Minibinder variants against an orphan protein from Gammaproteobacteria

Starting design, an 88-residue minibinder: MKLSDVMTPEMERFIRKRIRIMARRFAEHGFVDVKVGDVARAIARLLGDKHGFDDPDVYAELEEYVVDYWAEYFEFDENGYPIRALLQ

Target, an orphan protein from Gammaproteobacteria: MVNIAVNYDYPDELEFFERGFGLSDENDPDEGLFSYIYAYEDGSQLIVTHSPFGNISFSAKLISNGIVVFNIYQEYITAISFQAWSEEQVIRVYCNAKNIDTEFRVYYSPKPRIYVANT

A model of the two together, with the target as the first chain:
């Protein structure tokens, strides 16, 4: 039984592929893990994973020279969307926990970075 | 069931548009970590869900159609990764 109990709006595989992501080794759709990898010329890798089951989660991990540069994990995701802002491409991640709306952003092009809008 | 039983001009336009988008991205960035086989499967599943067919033979033919069409834009290695753009 697919347990998508909330109105969770997220990009499908093709939308990730169109933006240059491939399937990461963490991808396991049968276990509800949709995981993608974006590779950079310097060998760095951005791994983005979301799960539409349970508390609906999203994570982003940047690995550079074998070192985890950042690793963010968030639950209670309500939407994920792609945006293009000036010269940057971004994944916007929306959360609602305890009726508090928050947002963070995973910029993936041209360079990886995270922006977290805390409340 | 055969691919010819379900293929429409709308489906062909959808496939061509998606492949052109990915080809443009490769040309812009020169480094794309996307297997052609994963793209073909994703397109086939999306079209099957949208148009209501669920036939392994149709999926296989559709995936092959996508791979053949994408091969007009790229050379691939043995693992399905693009190694060279054919149209610049």
């Amino acid at each position: 039984m697919v347990n998508i109990a909330v109105n969770y709006d997220y990009p499908d595989e093709l939308e990730f592929f169109e933006r240059g992501f491939g399937l990461s080794d963490e991808n396991d759709p049968d276990e509800g893990l949709f995981s993608y990898i974006y590779a950079y010329e310097d060998g760095s890798q951005l791994i983005v994973t979301h799960s539409p089951f349970g508390n609906i989660s999203f994570s982003a991990k940047l690995i550079s020279n074998g070192i985890v540069v950042f690793n963010i994990y968030q639950e209670y995701i309500t939407a994920i969307s792609f945006q293009a802002w000036s010269e940057e491409q971004v994944i916007r991640v929306y959360c609602n926990a305890k009726n508090i709306d928050t947002e963070f952003r995973v910029y993936y092009s041209p360079k990886p970075r995270i922006y977290v809008a805390n409340t | 069931m055969k691919l010819s039983d379900v293929m429409t001009p709308e489906m062909e336009r959808f496939i061509r548009k998606r492949i052109r988008i990915m080809a443009r991205r490769f040309a812009e960035h020169g480094f794309v970590d996307v297997k052609v086989g994963d793209v073909a499967r994703a397109i086939a599943r999306l079209l099957g869900d949208k148009h209501g067919f669920d036939d392994p033979d149709v999926y296989a033919e559709l995936e092959e159609y996508v791979v053949d069409y994408w091969a007009e834009y790229f050379e691939f290695d043995e693992n399905g990764y693009p190694i060279r753009a054919l149209l610049q």

The starting design lays two helices and their connecting loop against a short target helix and its surroundings. Target residues are labelled as such throughout; all others are the binder's. On helix 1, Phe14 and Arg18 meet target Leu14, while Arg18, Ile21 and Met22 gather around target Glu18. Arg25 hydrogen-bonds to the backbone of target Arg19. In the loop, Phe31 and Asp33 touch target Ala39, and Val34 meets target Phe17. Helix 2 covers the same ring with Asp38, Val39 and Ala42, sets Ile43 against target Leu14, and pairs Arg41 with target Glu13.

All structures and mutation effects here come from computation, not measurement.

1. Asp33→Pro/Arg41→Ala is strongly favored by the calculation. Loop position 33 leaves target Ala39 for target Gly20, Phe21 and Gly22, a glycine-rich stretch that may suit a compact, uncharged ring. Ala41 gives up the salt bridge to target Glu13, while Arg18 gains one to target Asp12. Neither mutation can be credited alone, and both pass into the current lead.

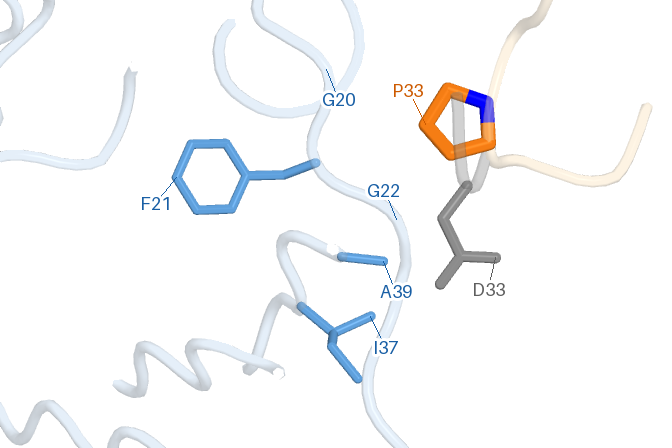
Asp33→Pro beside target Gly20, Phe21, Gly22 and Ala39, with the old side chain gray, the new one orange and target residues blue. In every panel, a dashed line is a polar contact in that particular model; the text goes by what most predictions agree on, which may be fewer bonds.

2. Arg18→His/Ala42→Phe falls far below the current lead in silico. In the lead, Arg18 forms salt bridges with target Asp12 and Glu18, and Ala42 lies against target Glu13. The variant cannot be placed reliably, so lost charge pairing and crowding by phenylalanine are only possible explanations.

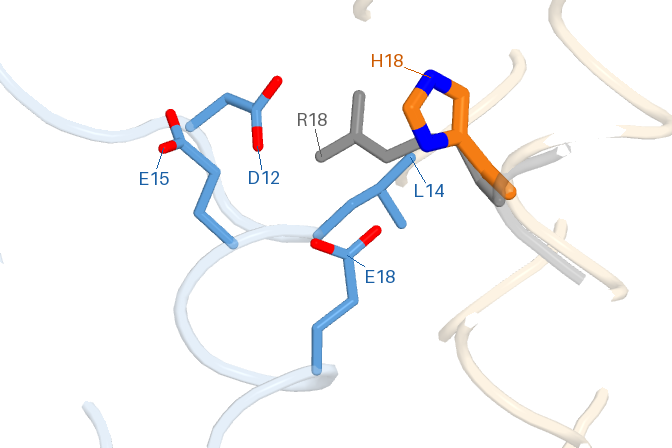
Arg18→His, overlaid on the earlier design's pose, near target Asp12, Leu14 and Glu18.

3. Arg18→His/Ala42→Asn has a strongly negative predicted effect. With a smaller residue than phenylalanine at 42, the binding mode is still uncertain. Suspicion falls on the shared histidine, which is short and mostly neutral, though position 42 may tolerate neither replacement.

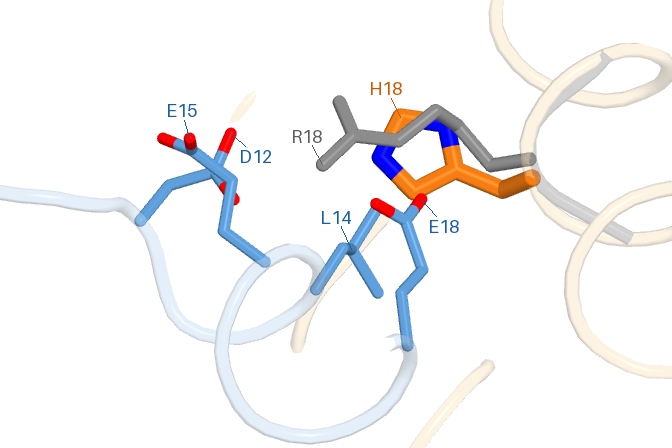
Arg18→His on the earlier pose, with target Asp12, Leu14, Glu15 and Glu18.

4. Arg18→Gln/Arg25→Asn is far inferior by the score. Helix 1 loses the charge facing target Asp12 and Glu18, along with the long side chain reaching target Gly20. No dependable complex emerges; shorter, neutral amides may be a poor match for this acidic surface.

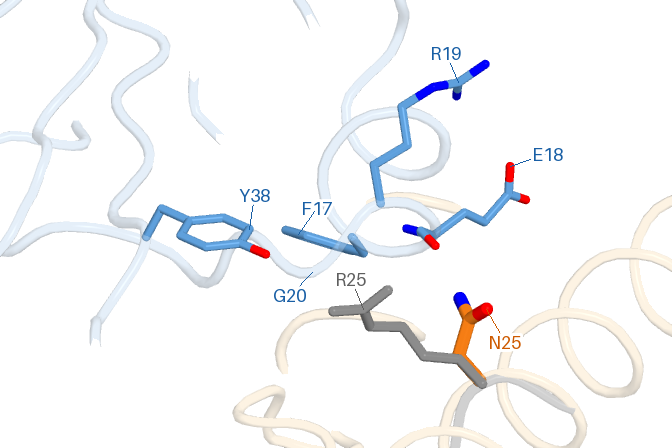
Arg25→Asn, superimposed on the earlier pose, near target Glu18, Arg19 and Gly20.

5. Pro33→Asp/Arg45→Lys is predicted to be very harmful. The restored aspartate only grazes target Gly22 and Ala39. On helix 2, Arg45 pairs with target Glu13 and rests on target Pro29, whereas lysine finds no lasting partner despite its like charge. Arg18 also loses its bridge to target Asp12.

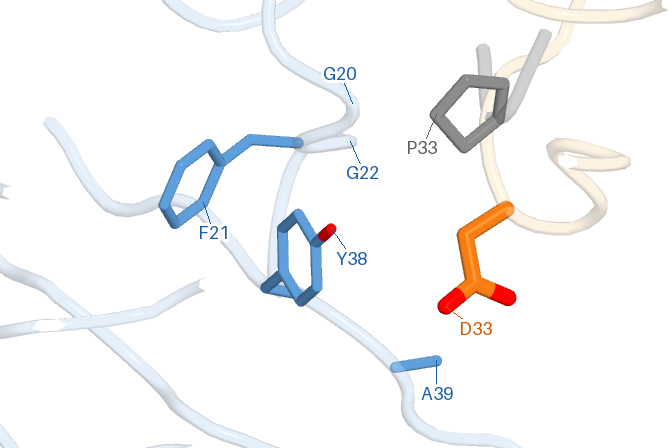
Pro33→Asp with target Gly20, Phe21, Gly22 and Ala39.

6. Phe14→Ile/Asp38→Ile is heavily disfavored by the calculation. Ile38 keeps the contact with target Leu23 and adds target Phe17, but Ile14 loses hold of target Leu14, and Leu46 parts from target Asp12. The aromatic ring may supply reach that isoleucine lacks.

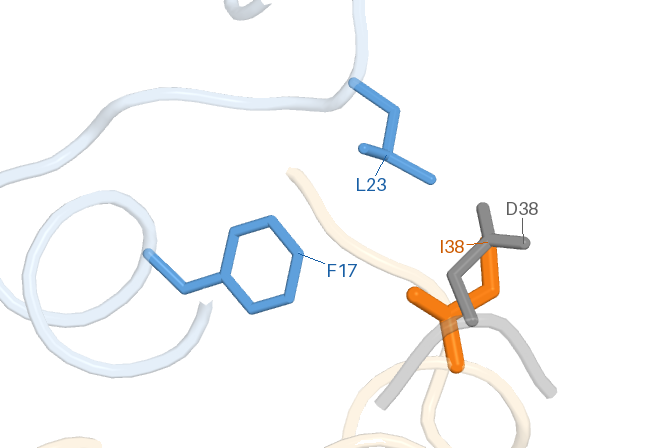
Asp38→Ile beside target Phe17 and Leu23.

7. Pro33→Asn/Asp38→Leu underperforms badly in silico. The mutations replace the ring lying along target Gly20 to Gly22 and the acid next to target Leu23. A more flexible loop could be responsible, but the placement is too uncertain to show new contacts.

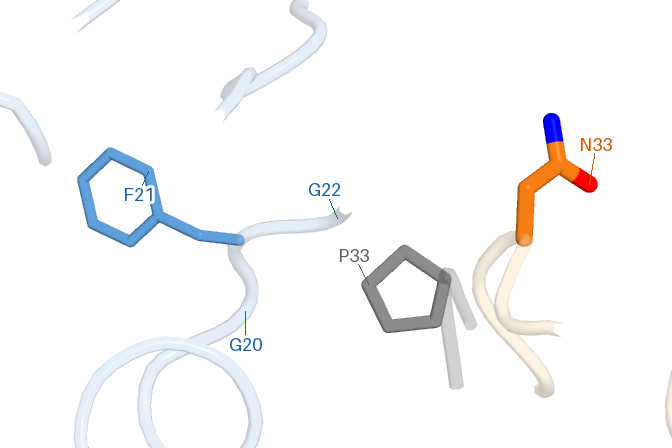
Pro33→Asn, overlaid on the earlier pose, against target Gly20, Phe21 and Gly22.

8. For Arg25→Gly/Val34→Leu, the predicted effect is sharply negative. In the lead, Arg25 touches target Gly20, and Val34 sits against target Phe17 and Gly22. Glycine may destabilize helix 1 and leucine may crowd the loop, although there is no trustworthy pose to check either idea.

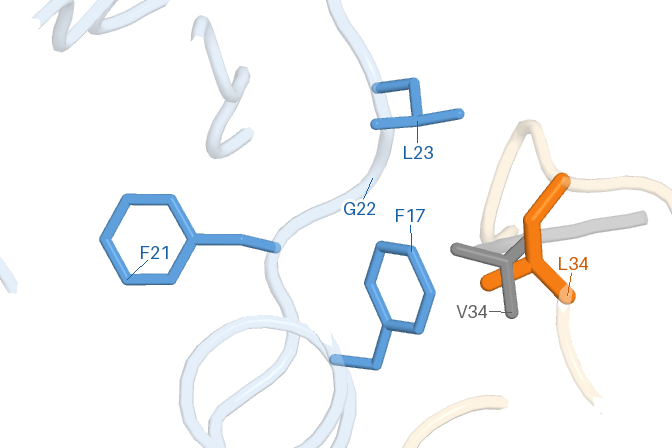
Val34→Leu among target Phe17, Phe21, Gly22 and Leu23.

9. Arg18→Met/Ile21→Lys is much inferior by the score. Met18 touches target Glu18 but cannot form arginine's salt bridges. Lys21 turns a packing contact with that glutamate into an ion pair, while Pro33 leaves target Phe21 and Gly22. Moving the charge along helix 1 apparently fails to replace the link to target Asp12.

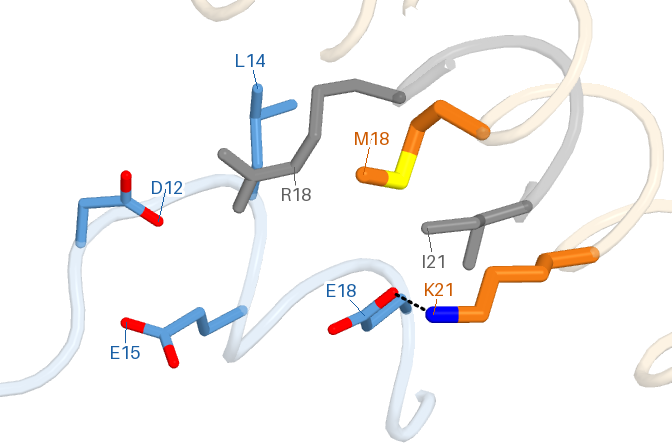
Arg18→Met/Ile21→Lys facing target Asp12, Leu14 and Glu18.

10. Leu46→Val/Asp49→Arg outperforms the current lead in silico. On helix 2, Val46 stays against target Asp12 but loses leucine's contact with target Leu14. Position 49, previously unengaged, forms a salt bridge with target Glu13, and Ala42 regains target Phe17. Swapping an acid for a base near target acids plausibly helps, though it is not tested alone. Both mutations are carried forward.

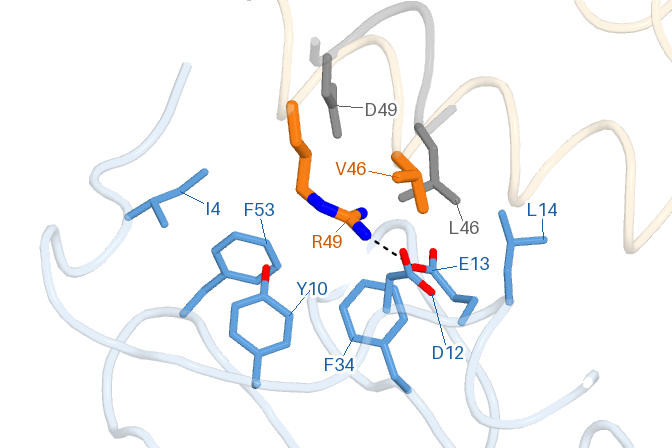
Leu46→Val/Asp49→Arg near target Tyr10, Asp12, Glu13 and Leu14.

11. Arg25→Trp/Arg45→Phe is strongly disfavored by the calculation. Aromatic rings replace the arginines that meet target Gly20, Glu13 and Pro29, and the binder has no well-defined position. Phenylalanine's inability to pair with target Glu13 may be part of the reason.

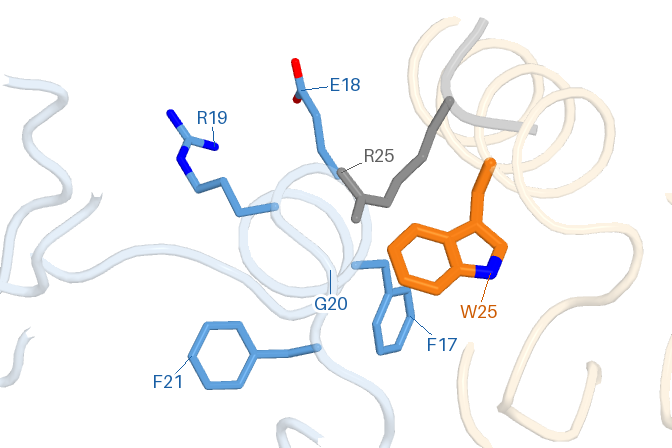
Arg25→Trp beside target Glu18, Arg19 and Gly20.

12. Arg25→Asn/Pro33→Ile is predicted to be harmful. Asn25 hydrogen-bonds to the backbone of target Glu18, and Ile33 keeps target Phe21 and Gly22 while adding target Ile37. Both positions give up target Gly20, a loss the new contacts seemingly do not offset.

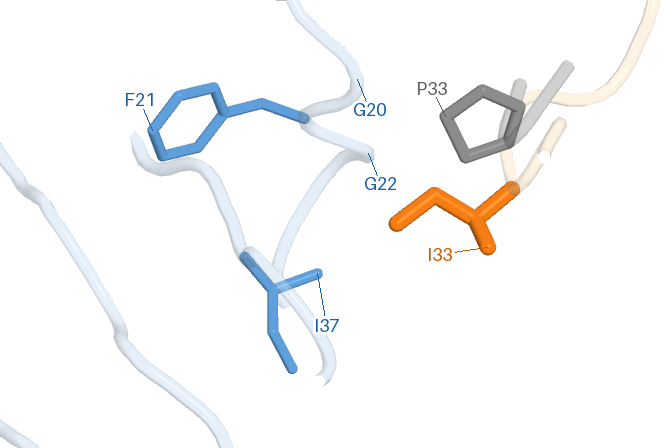
Pro33→Ile with target Gly20, Phe21, Gly22 and Ile37.

13. Phe14→Gln/Arg45→Met underperforms by a wide margin in silico. Polar Gln14 drops the hydrophobic contact with target Leu14, and neutral Met45 merely brushes target Glu13, where arginine forms a salt bridge. Arg25 also slips off target Gly20. Either mutation could explain the decline.

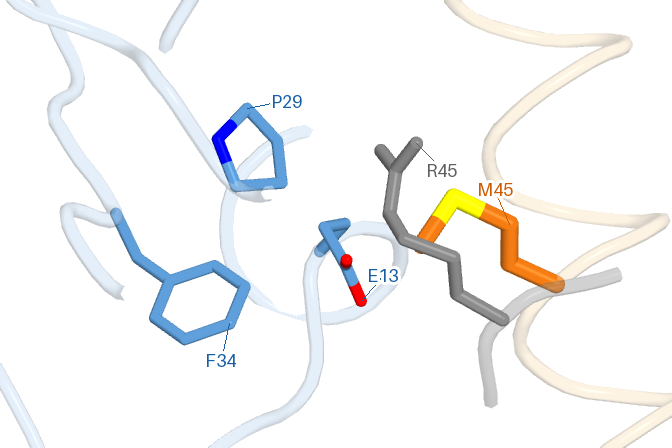
Arg45→Met near target Glu13, Pro29 and Phe34.

14. Arg25→Asn/Asp38→Ser has a large negative predicted effect. Both mutations shorten side chains, which in the lead touch target Gly20 and Leu23 respectively. The modelled complex is too unreliable for contacts to explain the result.

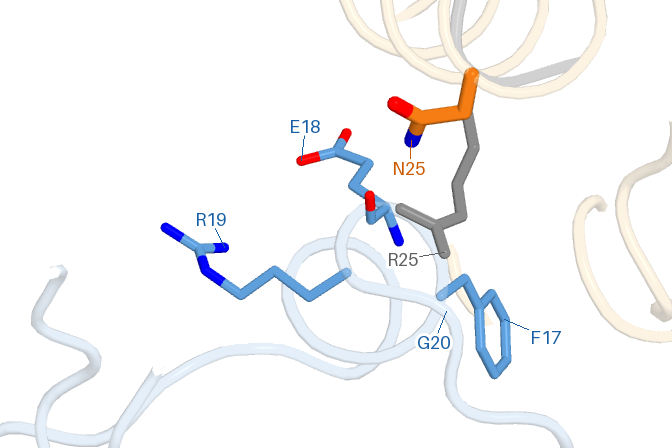
Arg25→Asn, placed on the earlier pose, beside target Phe17 through Gly20.

15. Arg25→Asn/Arg45→Ile is greatly inferior by the score. Asn25 trades target Gly20 for a hydrogen bond to the backbone of target Glu18, and Ile45 loses target Glu13 and Pro29. The binder shifts, moving Pro33 toward target Ile37 and separating Arg18 from target Asp12. The replaced arginines may help hold it in register.

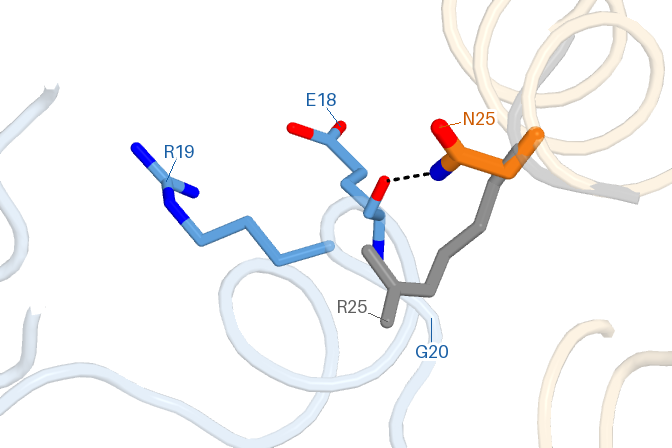
Arg25→Asn, with the old binder overlaid on the new pose, near target Glu18, Arg19 and Gly20.

16. Val32→Leu/Tyr69→Val is predicted to be helpful. In the loop, Leu32 just reaches target Phe17, where valine has no stable contact. Position 69 on helix 3 engages the target neither before nor after. Arg25 recovers its hydrogen bond to the backbone of target Arg19, and Val39 meets target Phe17, while Pro33 releases target Phe21 and Val34 releases target Gly22. The benefit may be indirect, as the mutated residues' contacts explain little. Both mutations join the current lead.

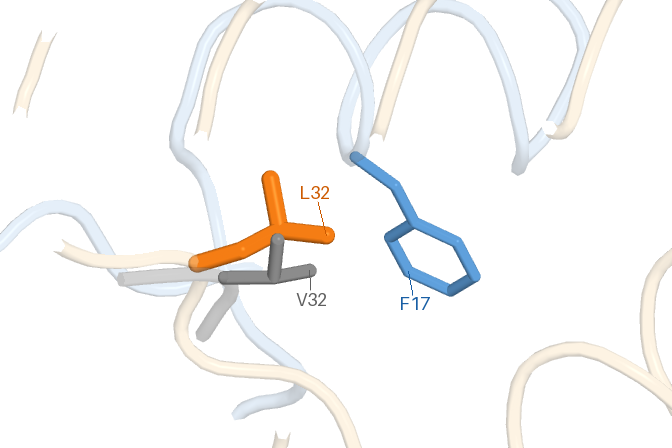
Val32→Leu next to target Phe17.

17. Arg18→Met/Asp57→Asn is disfavored by a large margin in the calculation. Met18 preserves packing against target Leu14 and Glu18 but forfeits the salt bridges to target Asp12 and Glu18, and Arg25 loses its backbone hydrogen bond. Position 57 on helix 3 has no regular target partner in either form, so the missing positive charge is the likelier cause.

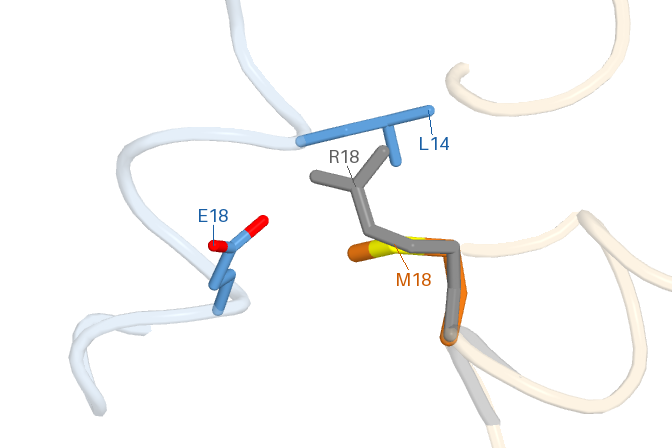
Arg18→Met beside target Leu14 and Glu18, with the old binder superimposed on the new pose.

18. Arg18→Gln/Pro33→Val is predicted to be highly harmful. Gln18 still touches target Leu14, but offers only a hydrogen bond to target Glu18 in place of the salt bridges. Val33 meets target Phe21 instead of the flanking glycines. New contacts elsewhere, including Arg25 with target Tyr38, do not appear to compensate.

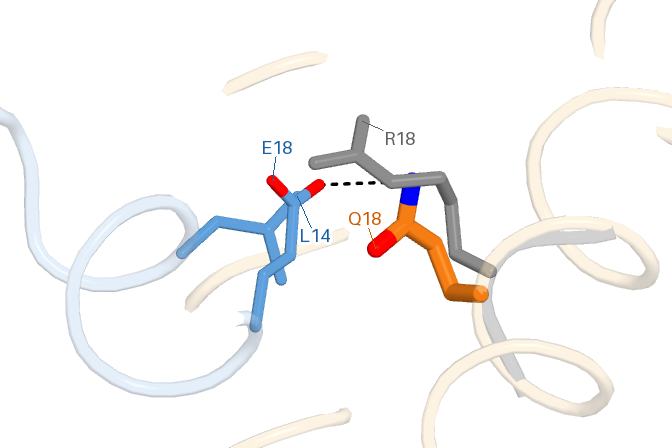
Arg18→Gln near target Leu14 and Glu18, with the old binder aligned to the new pose.

19. Ile21→Lys/Arg25→Asn underperforms in silico. Lys21 rests against target Glu18 as isoleucine does, without forming a salt bridge. Asn25 touches target Glu18 and Arg19 but lacks the backbone hydrogen bond, perhaps for want of reach. Both it and Pro33 lose target Gly20.

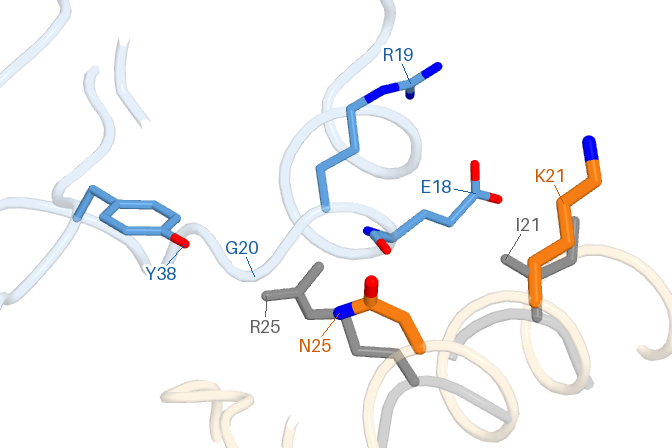
Ile21→Lys/Arg25→Asn with target Glu18, Arg19, Gly20 and Tyr38.

Design 16 is the best overall and is far superior to the start by the score, with a confidently predicted interface. It carries Val32→Leu/Asp33→Pro/Arg41→Ala/Leu46→Val/Asp49→Arg/Tyr69→Val.

Final sequence: MKLSDVMTPEMERFIRKRIRIMARRFAEHGFLPVKVGDVAAAIARVLGRKHGFDDPDVYAELEEYVVDVWAEYFEFDENGYPIRALLQ

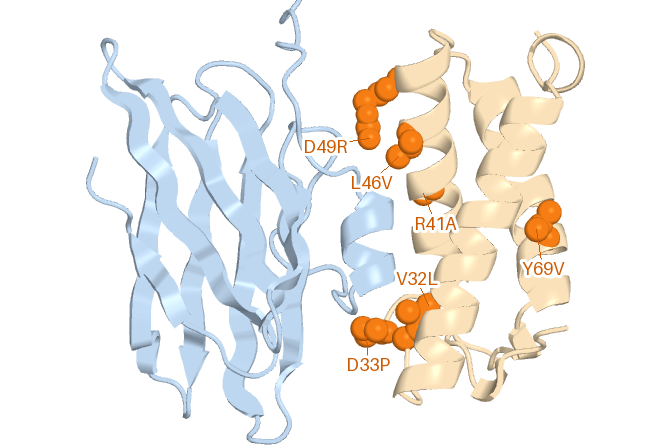
The final complex, with the target pale blue, the binder pale orange and side chains that differ from the start as orange spheres.

The predictions favor a binder that meets this target's acids with arginines and covers its exposed hydrophobic residues. Because mutations come in pairs, each position's role is an inference. Arg18 pairs with target Asp12 and Glu18, and Arg45 and Arg49 pair with target Glu13. Every design replacing Arg18 or Arg45 fares much worse, even with lysine at 45. Nonpolar Phe14, Ile43 and Val46 cover target Leu14, while compact Val34, Val39 and Ala42 cover target Phe17. Ile21 and Met22 flank target Glu18, the long Arg25 reaches the backbone of target Arg19, and Pro33 fits against target Gly20 and Gly22.

The predictions argue against replacing the interface arginines or the loop proline, removing the ring at 14, enlarging 34 or 42, or putting lysine at 21. They also give no support to exchanging Asp38, even for a hydrophobic residue that adds contact with the target.